# Fitting a nanobody to a DUF4440 protein

The site on this DUF4440 domain-containing protein from Lactiplantibacillus poses a mixed chemical problem. Its strands and loops present methionine, valine and aromatic side chains among threonine hydroxyls and backbone groups, so a binder has to cover nonpolar surface while satisfying the polar atoms it takes away from water. Nothing here has been assayed: the structures and all effects on binding are predictions from a model.

Target sequence: MTNKDVLALYRTYNQAMAARDVVTLNHLLTPSFTLTHMTGYQQSRAEWLSQIKDGTMGYQASKEHHVTIDQIDTAHWHLVGQNLVTASVYGGAVQDWPLTSEMQLAVVNGQLQILTAVVTTY

Starting nanobody: QVQLQESGGGLVQAGGSLRLSCAASGTIYNIIVMGWYRQAPGKERELVAGIDPFGRADYADSVKGRFTISRDNAKNTVYLQMNSLKPEDTAVYYCAVGTSLRRPGTYEYDYWGQGTQVTVSS

Co-folded model of the target and the binder:
């Protein structure tokens, strides 16, 4: 696994999110995955994917602006990605959100997966 | 830019109730947090309550159990239901919004309304 594999996974993650493809997202995320939103609201994998499926987290598009990848060891990476995300959140108007995602990634049983995502704005 | 219009202030007897509202308009991308500040004569402006897009609310200790903040994401409108009002609640109440967060859970307010007077008679 290289930084190129991590970048490809990040791009697949953003494409799946924008397409509301929860099946693909489920495969990219560890069972204990959490997403922490910019306000400190933390969601489990199950809660976040359920809300994508029902449109409560109404993602529509994600445009990549910048990605930094640091390999921590042979099986762990840290990624900071900046994407302009088009979404309706909890019934709000569709808006563009300039989001920074800080991710921890690991190889688990031969598969690269996302352990956590912490979101702020840029 | 964001413009904020408060309404609902007034004069009320102790033990009474008021409901404040504030609509946000203008260039509205990434309104993240909405809230209410107050300033009594001779005192510093203090945060009363804040709410995120997910409906998570936080309150000053002096108002917990008496005040309820809520928001309508579709209308970019925040409300403050103030019950069991006390003379100590007399202040100018300011609507506030935040459009960027660099740390999860750290609310930063960028724009303020002009304020609405709340007067609680004993």
């Amino acid at each position: 696994m290289t930084n190129k594999d991590v970048l490809a996974l990040y791009r697949t993650y953003n494409q799946a999110m924008a397409a509301r493809d929860v099946v693909t997202l489920n495969h990219l995320l560890t069972p204990s995955f959490t997403l922490t939103h910019m306000t400190g609201y933390q969601q489990s994998r199950a809660e976040w994917l359920s809300q994508i499926k029902d449109g409560t987290m109404g993602y529509q598009a994600s445009k990549e602006h910048h990605v930094t990848i640091d390999q921590i060891d042979t099986a762990h990476w840290h990624l900071v990605g900046q994407n302009l995300v088009t979404a309706s959140v909890y019934g709000g108007a569709v808006q563009d959100w300039p989001l920074t995602s800080e991710m921890q990634l690991a190889v688990v049983n031969g598969q690269l997966q996302i352990l956590t995502a912490v979101v702020t704005t840029y | 830019q964001v413009q904020l219009q408060e309404s609902g202030g007034g004069l009320v007897q102790a033990g009474g109730s008021l409901r404040l509202s504030c609509a946000a308009s203008g260039t509205i991308y990434n309104i993240i947090v909405m809230g209410w500040y107050r300033q009594a004569p001779g005192k510093e402006r203090e945060l009363v309550a804040g709410i995120d897009p997910f409906g998570r609310a936080d309150y000053a200790d002096s108002v917990k159990g008496r005040f309820t903040i809520s928001r309508d994401n579709a209308k970019n409108t925040v409300y403050l239901q103030m019950n069991s009002l006390k003379p100590e609640d007399t202040a100018v109440y300011y609507c506030a919004v935040g459009t960027s967060l660099r740390r999860p859970g750290t609310y930063e307010y960028d724009y303020w309304g002009q304020g609405t007077q709340v007067t609680v008679s004993s």

Residues are numbered sequentially along each chain, not by an antibody scheme. At the start, the nanobody's CDR1 meets target Met38, Gln95 and Trp97. CDR2 lies over target Thr39 and a largely aromatic cluster, while CDR3 reaches from target Met38 and Thr39 to the C-terminal strand. Each variant is made from, and compared with, the best design so far, called the incumbent.

## 1. R102Y

With tyrosine in place of Arg102 in CDR3, the modelled interaction gets much weaker. The arginine only grazes target Thr120, and the variant has no reliable pose. So marginal a contact does not explain so large a loss.

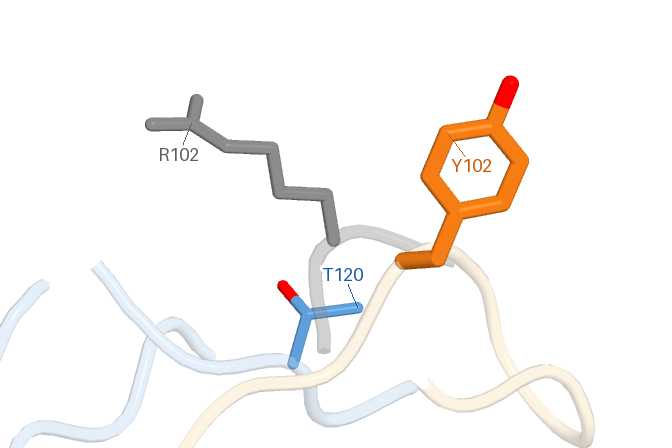
R102Y is overlaid on the incumbent's pose near target Thr120, with the old side chain gray, the new one orange and target residues blue. Only one of the repeated predictions is pictured each time, with dashes for its possible hydrogen bonds; the text follows the consensus of the predictions, so the two can differ.

## 2. P53R

Replacing Pro53 in CDR2 with arginine is predicted to be strongly deleterious. The proline lightly touches target Thr39, Val89 and Tyr90. The variant cannot be placed with confidence, but a long, charged side chain plausibly fits poorly among these uncharged neighbours.

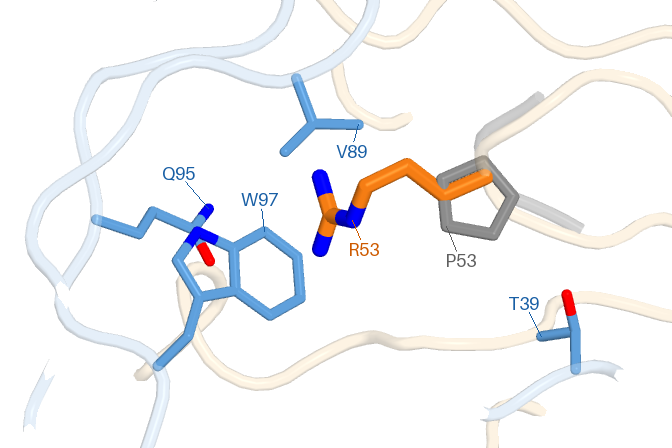
P53R is overlaid on the incumbent's pose with target Thr39, Val89, Gln95 and Trp97.

## 3. P104A

The modelled interface deteriorates sharply when Pro104 in CDR3 becomes alanine. The proline ring rests against target Val118 and Thr120, whereas the alanine's position is uncertain. Removing the ring may cost both nonpolar contact and a restraint on the loop's backbone.

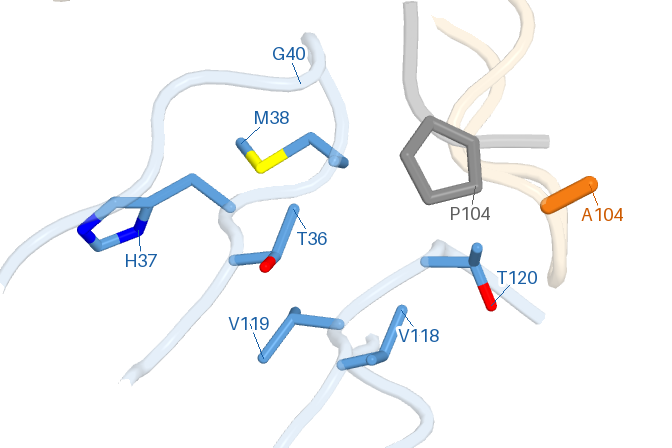
P104A is superimposed on the incumbent's pose near target Met38, Val118 and Thr120.

## 4. P104S

Serine at binder position 104 greatly reduces predicted binding. No dependable pose emerges. A small hydroxyl-bearing side chain is presumably a poor substitute for a rigid ring against target Val118 and Thr120.

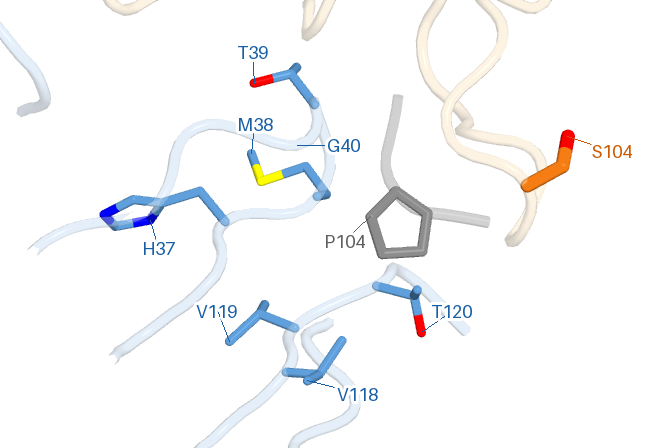
P104S is laid onto the incumbent's pose beside target Val118 and Thr120.

## 5. P53H

With histidine replacing binder Pro53, the modelled interaction becomes far weaker. What happens to the light contacts with target Thr39, Val89 and Tyr90 is uncertain. The polar imidazole may, like arginine, have the wrong shape or polarity for this spot.

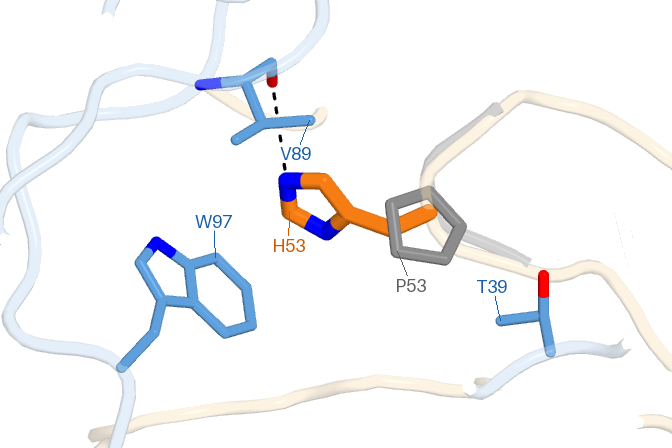
P53H is shown with target Thr39, Val89 and Trp97.

## 6. P104E

Glutamate in place of binder Pro104 is predicted to be highly deleterious. The variant has no trustworthy pose. Besides losing the ring, it might have to strip water from a carboxylate beside target Val118 and Thr120, neither of which offers a countercharge.

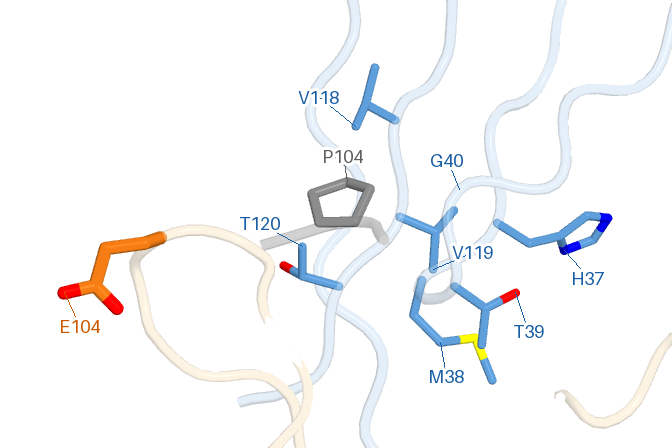
P104E is overlaid on the incumbent's pose near target Met38, Val118 and Thr120.

## 7. R102G

Predicted binding falls steeply when binder Arg102 becomes glycine. The arginine's glancing contact with target Thr120 hardly accounts for this, and the new arrangement is unresolved. Glycine may leave CDR3 too flexible.

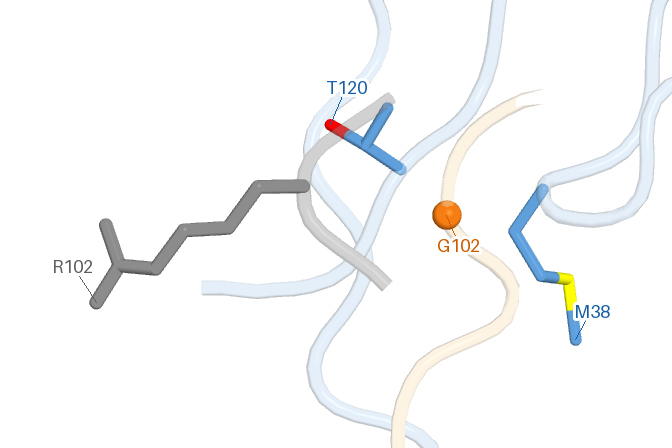
R102G is superimposed on the incumbent's pose with target Met38 and Thr120.

## 8. P104N

Asparagine at binder position 104 makes the modelled interface much worse. Again, no reliable pose shows what takes over at target Val118 and Thr120. Since small, polar and charged replacements all fare badly, the likely common cause is the loss of proline itself.

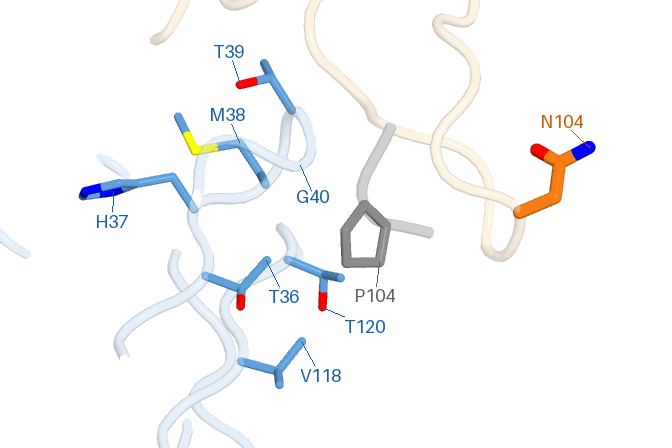
P104N is laid onto the incumbent's pose near target Met38, Val118 and Thr120.

## 9. D52E

Lengthening Asp52 in CDR2 to glutamate greatly weakens the modelled interaction. The aspartate lies against target Thr39 and hydrogen-bonds to it, while the glutamate cannot be confidently located. Charge is conserved, which suggests that reach and geometry matter. The starting design is still the incumbent.

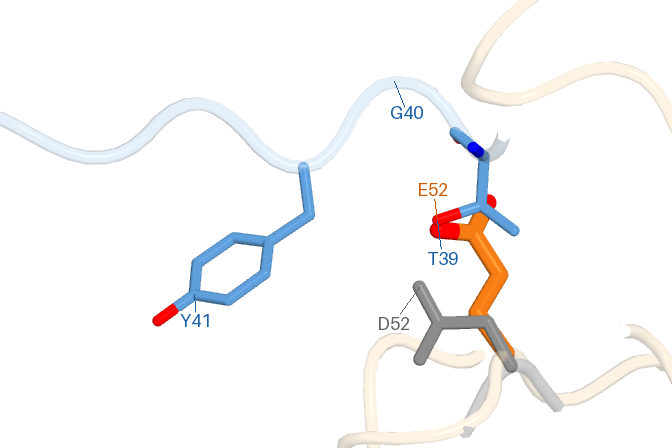
D52E is overlaid on the incumbent's pose with target Thr39, Gly40 and Tyr41.

## 10. R102T

With threonine in place of binder Arg102, predicted binding is improved. Arginine grazes target Thr120, and threonine grazes both Thr120 and Thr121. Elsewhere, binder Phe54 loses its packing against target Met57.

These contacts do not explain the gain. Perhaps a compact, beta-branched residue supports a loop conformation that flexible glycine and bulky tyrosine do not, helping the adjacent binder Leu101 pair its backbone with target Thr121. R102T is carried forward.

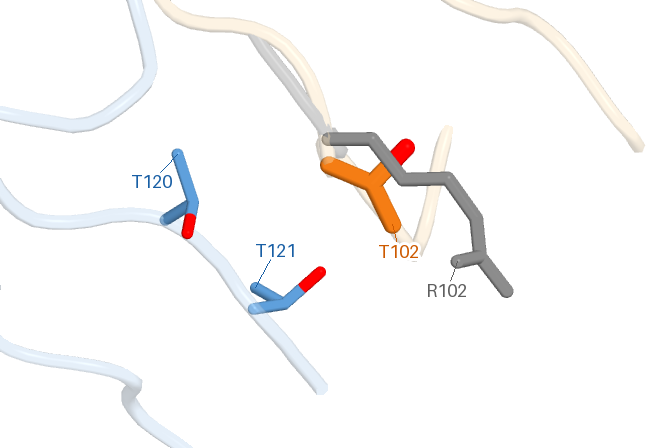
R102T is shown beside target Thr120 and Thr121.

## 11. N30S

Shortening Asn30 in CDR1 to serine is predicted to be deleterious. The asparagine's backbone hydrogen-bonds to target Gln95, whereas serine bonds to the backbone of target Asp96. Both lie against target Trp97. The exchange appears unfavourable, possibly because the smaller residue also covers the indole less well.

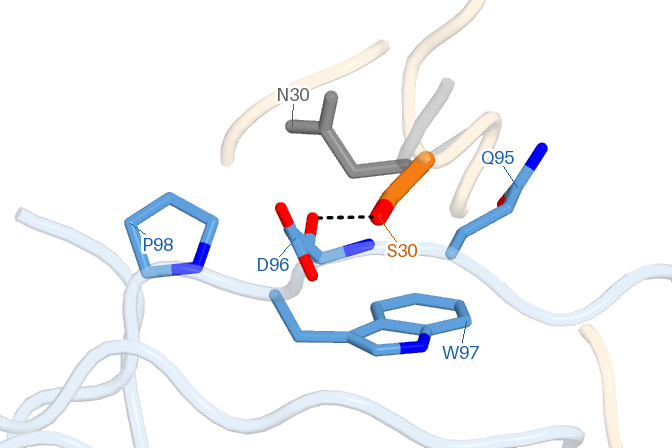
N30S is shown with target Gln95, Asp96, Trp97 and Pro98.

## 12. D52S

The modelled interface deteriorates severely when binder Asp52 becomes serine. No convincing pose is found. Serine can form hydrogen bonds, but it is shorter and uncharged, and may be unable to reproduce the aspartate's hold on target Thr39.

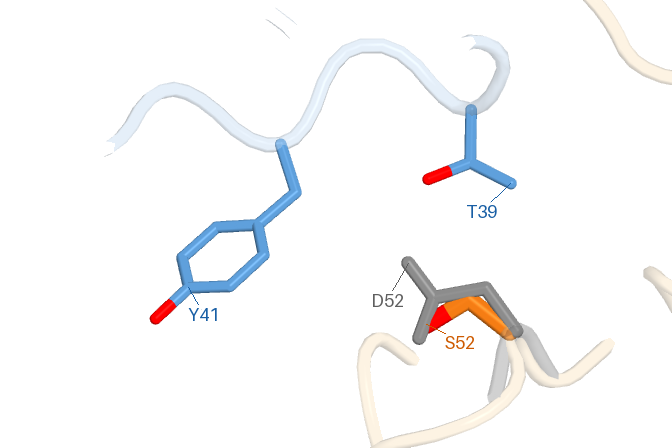
D52S is superimposed on the incumbent's pose near target Thr39 and Tyr41.

## 13. Y107S

Exchanging Tyr107 in CDR3 for serine sharply reduces predicted binding. The tyrosine rests against target Thr39, and without it the pose is uncertain. Serine is probably too small to provide the cover of an aromatic ring.

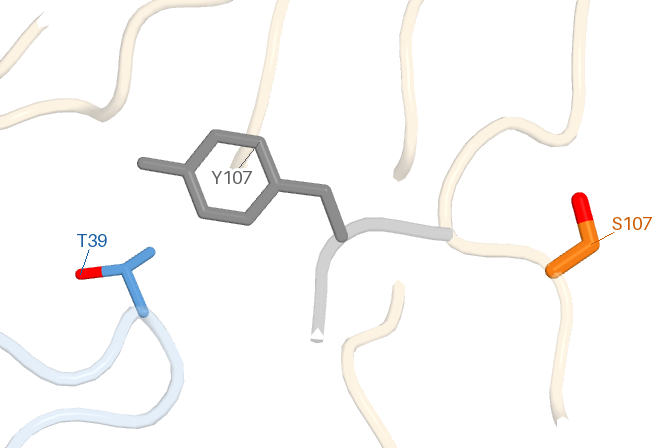
Y107S is laid onto the incumbent's pose beside target Thr39.

## 14. G105F

Phenylalanine in place of Gly105 in CDR3 leaves the modelled interaction far weaker. The glycine makes a main-chain hydrogen bond with the backbone of target Met38, while the variant has no dependable placement. Such a close approach may leave no room for a ring, or may need backbone angles that favour glycine.

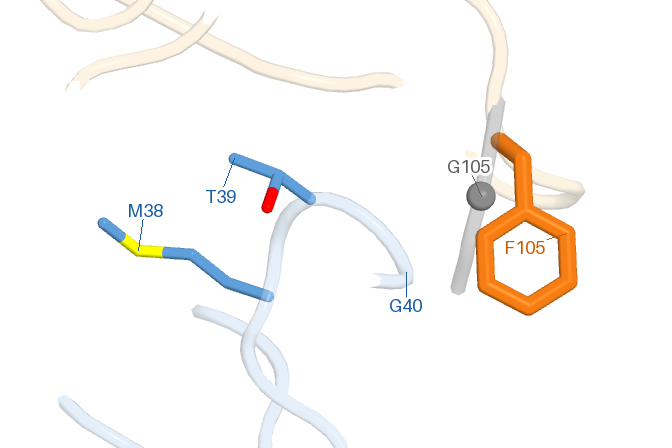
G105F is shown with target Met38, Thr39 and Gly40.

## 15. P53L

When leucine replaces binder Pro53, the modelled interface improves. Proline only brushes target Thr39, Val89 and Tyr90, but leucine packs against target Val89 and Trp97. Binder Phe54 also regains its contact with target Met57. Binder Asn30 loses its backbone hydrogen bond to target Gln95 and gains a bond to the backbone of target Asp96.

An aliphatic side chain seems to fill a nonpolar space here. That would also explain why arginine and histidine, which add polarity along with bulk, do so poorly. The incumbent becomes R102T+P53L.

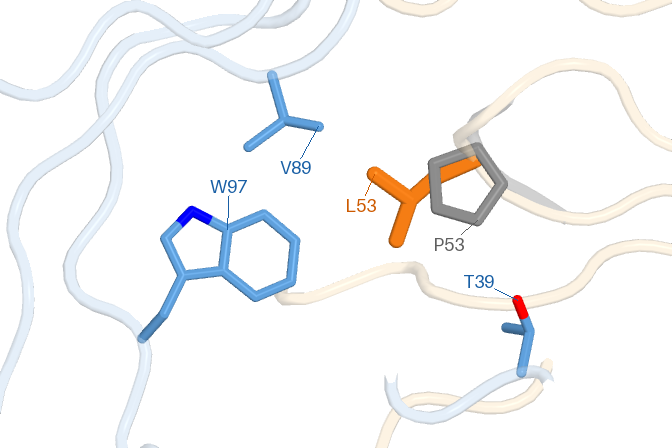
P53L is shown with target Thr39, Val89 and Trp97.

## 16. N30S

On the new incumbent, serine in place of binder Asn30 again reduces predicted binding. Both residues bond to the backbone of target Asp96 and lie against target Trp97, but asparagine also hydrogen-bonds to target Gln95. Its amide can apparently bridge partners that a lone hydroxyl cannot, and Asn30 stays.

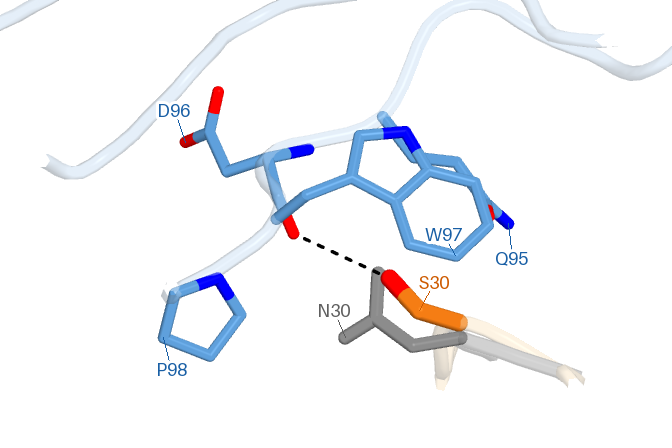
N30S is shown near target Gln95, Asp96 and Trp97.

## 17. Y107W

Replacing binder Tyr107 with tryptophan is predicted to be beneficial. Tryptophan keeps the packing against target Thr39 and adds a hydrogen bond to that residue's backbone. The indole offers a broad face together with an NH donor, a plausible match for a threonine with an available carbonyl. Y107W joins the incumbent.

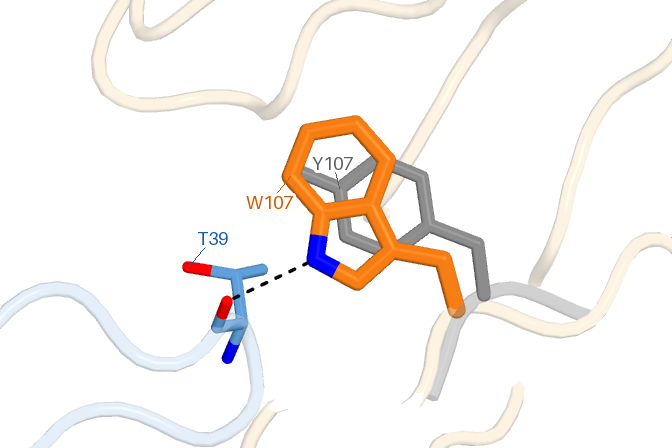
Y107W is shown beside target Thr39.

## 18. D52P

With proline replacing binder Asp52, the modelled interaction gets much weaker. Proline still lies against target Thr39, but the aspartate's hydrogen bond is gone. Binder Phe54 gains packing and a backbone hydrogen bond with that threonine, while binder Arg56 loses its packing against target Tyr41.

The new contacts evidently do not compensate. Taken with the glutamate and serine variants, this suggests a need for a carboxylate at just the reach of aspartate. Asp52 is retained.

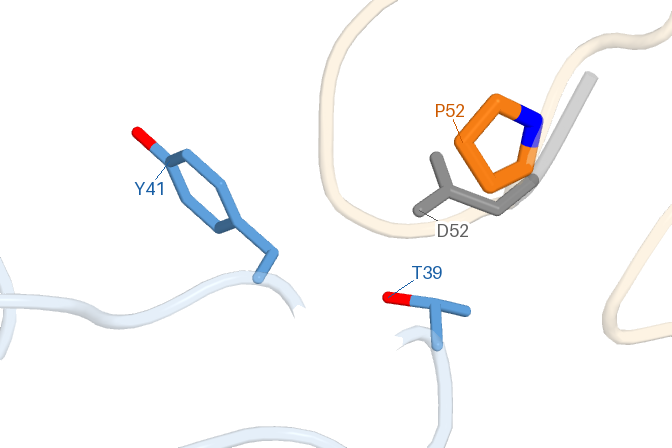
D52P is shown with target Thr39 and Tyr41.

## The final design

The best design is P53L+R102T+Y107W. Its predicted binding is greatly improved over the start, and its interface is modelled with confidence.

Final sequence: QVQLQESGGGLVQAGGSLRLSCAASGTIYNIIVMGWYRQAPGKERELVAGIDLFGRADYADSVKGRFTISRDNAKNTVYLQMNSLKPEDTAVYYCAVGTSLTRPGTWEYDYWGQGTQVTVSS

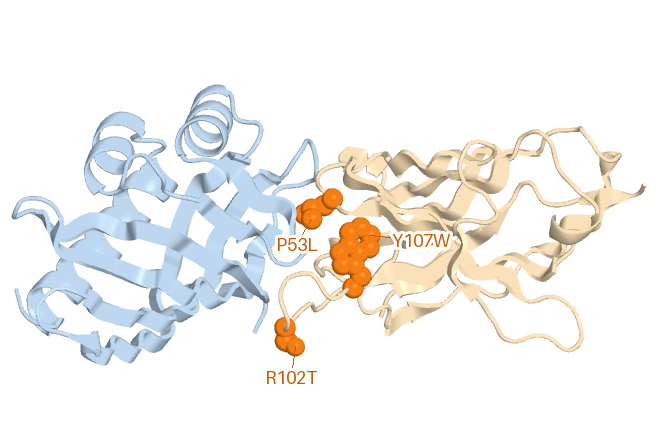
The final complex is shown with the target pale blue, the binder pale orange and the side chains from P53L+R102T+Y107W as orange spheres.

## What this target wants from a binder

The predictions favour a binder that both covers and hydrogen-bonds to the target's Met38 and Thr39 loop. That means a short carboxylate at binder position 52, glycine at 105 for backbone pairing, and an aromatic residue at 107, preferably tryptophan.

Around target Val89 and Trp97, they favour aliphatic leucine at binder position 53, with an asparagine at 30 to bridge target Gln95 and Asp96. Along the target's C-terminal strand, they favour proline at binder position 104 and threonine at 102, the latter perhaps for loop shape. Binder Phe54, set among target His37, Tyr41, Met57, Val89 and Tyr90, and binder Leu101, paired with target Thr121, also appear to carry the interface, although neither is varied here.

The predictions argue against arginine or histidine at binder position 53, glycine or tyrosine at 102, bulk at 105, and shrinking 30 or 107 to serine. Binder Asp52 and Pro104 are best left alone, since every replacement tried at either is predicted to be strongly deleterious.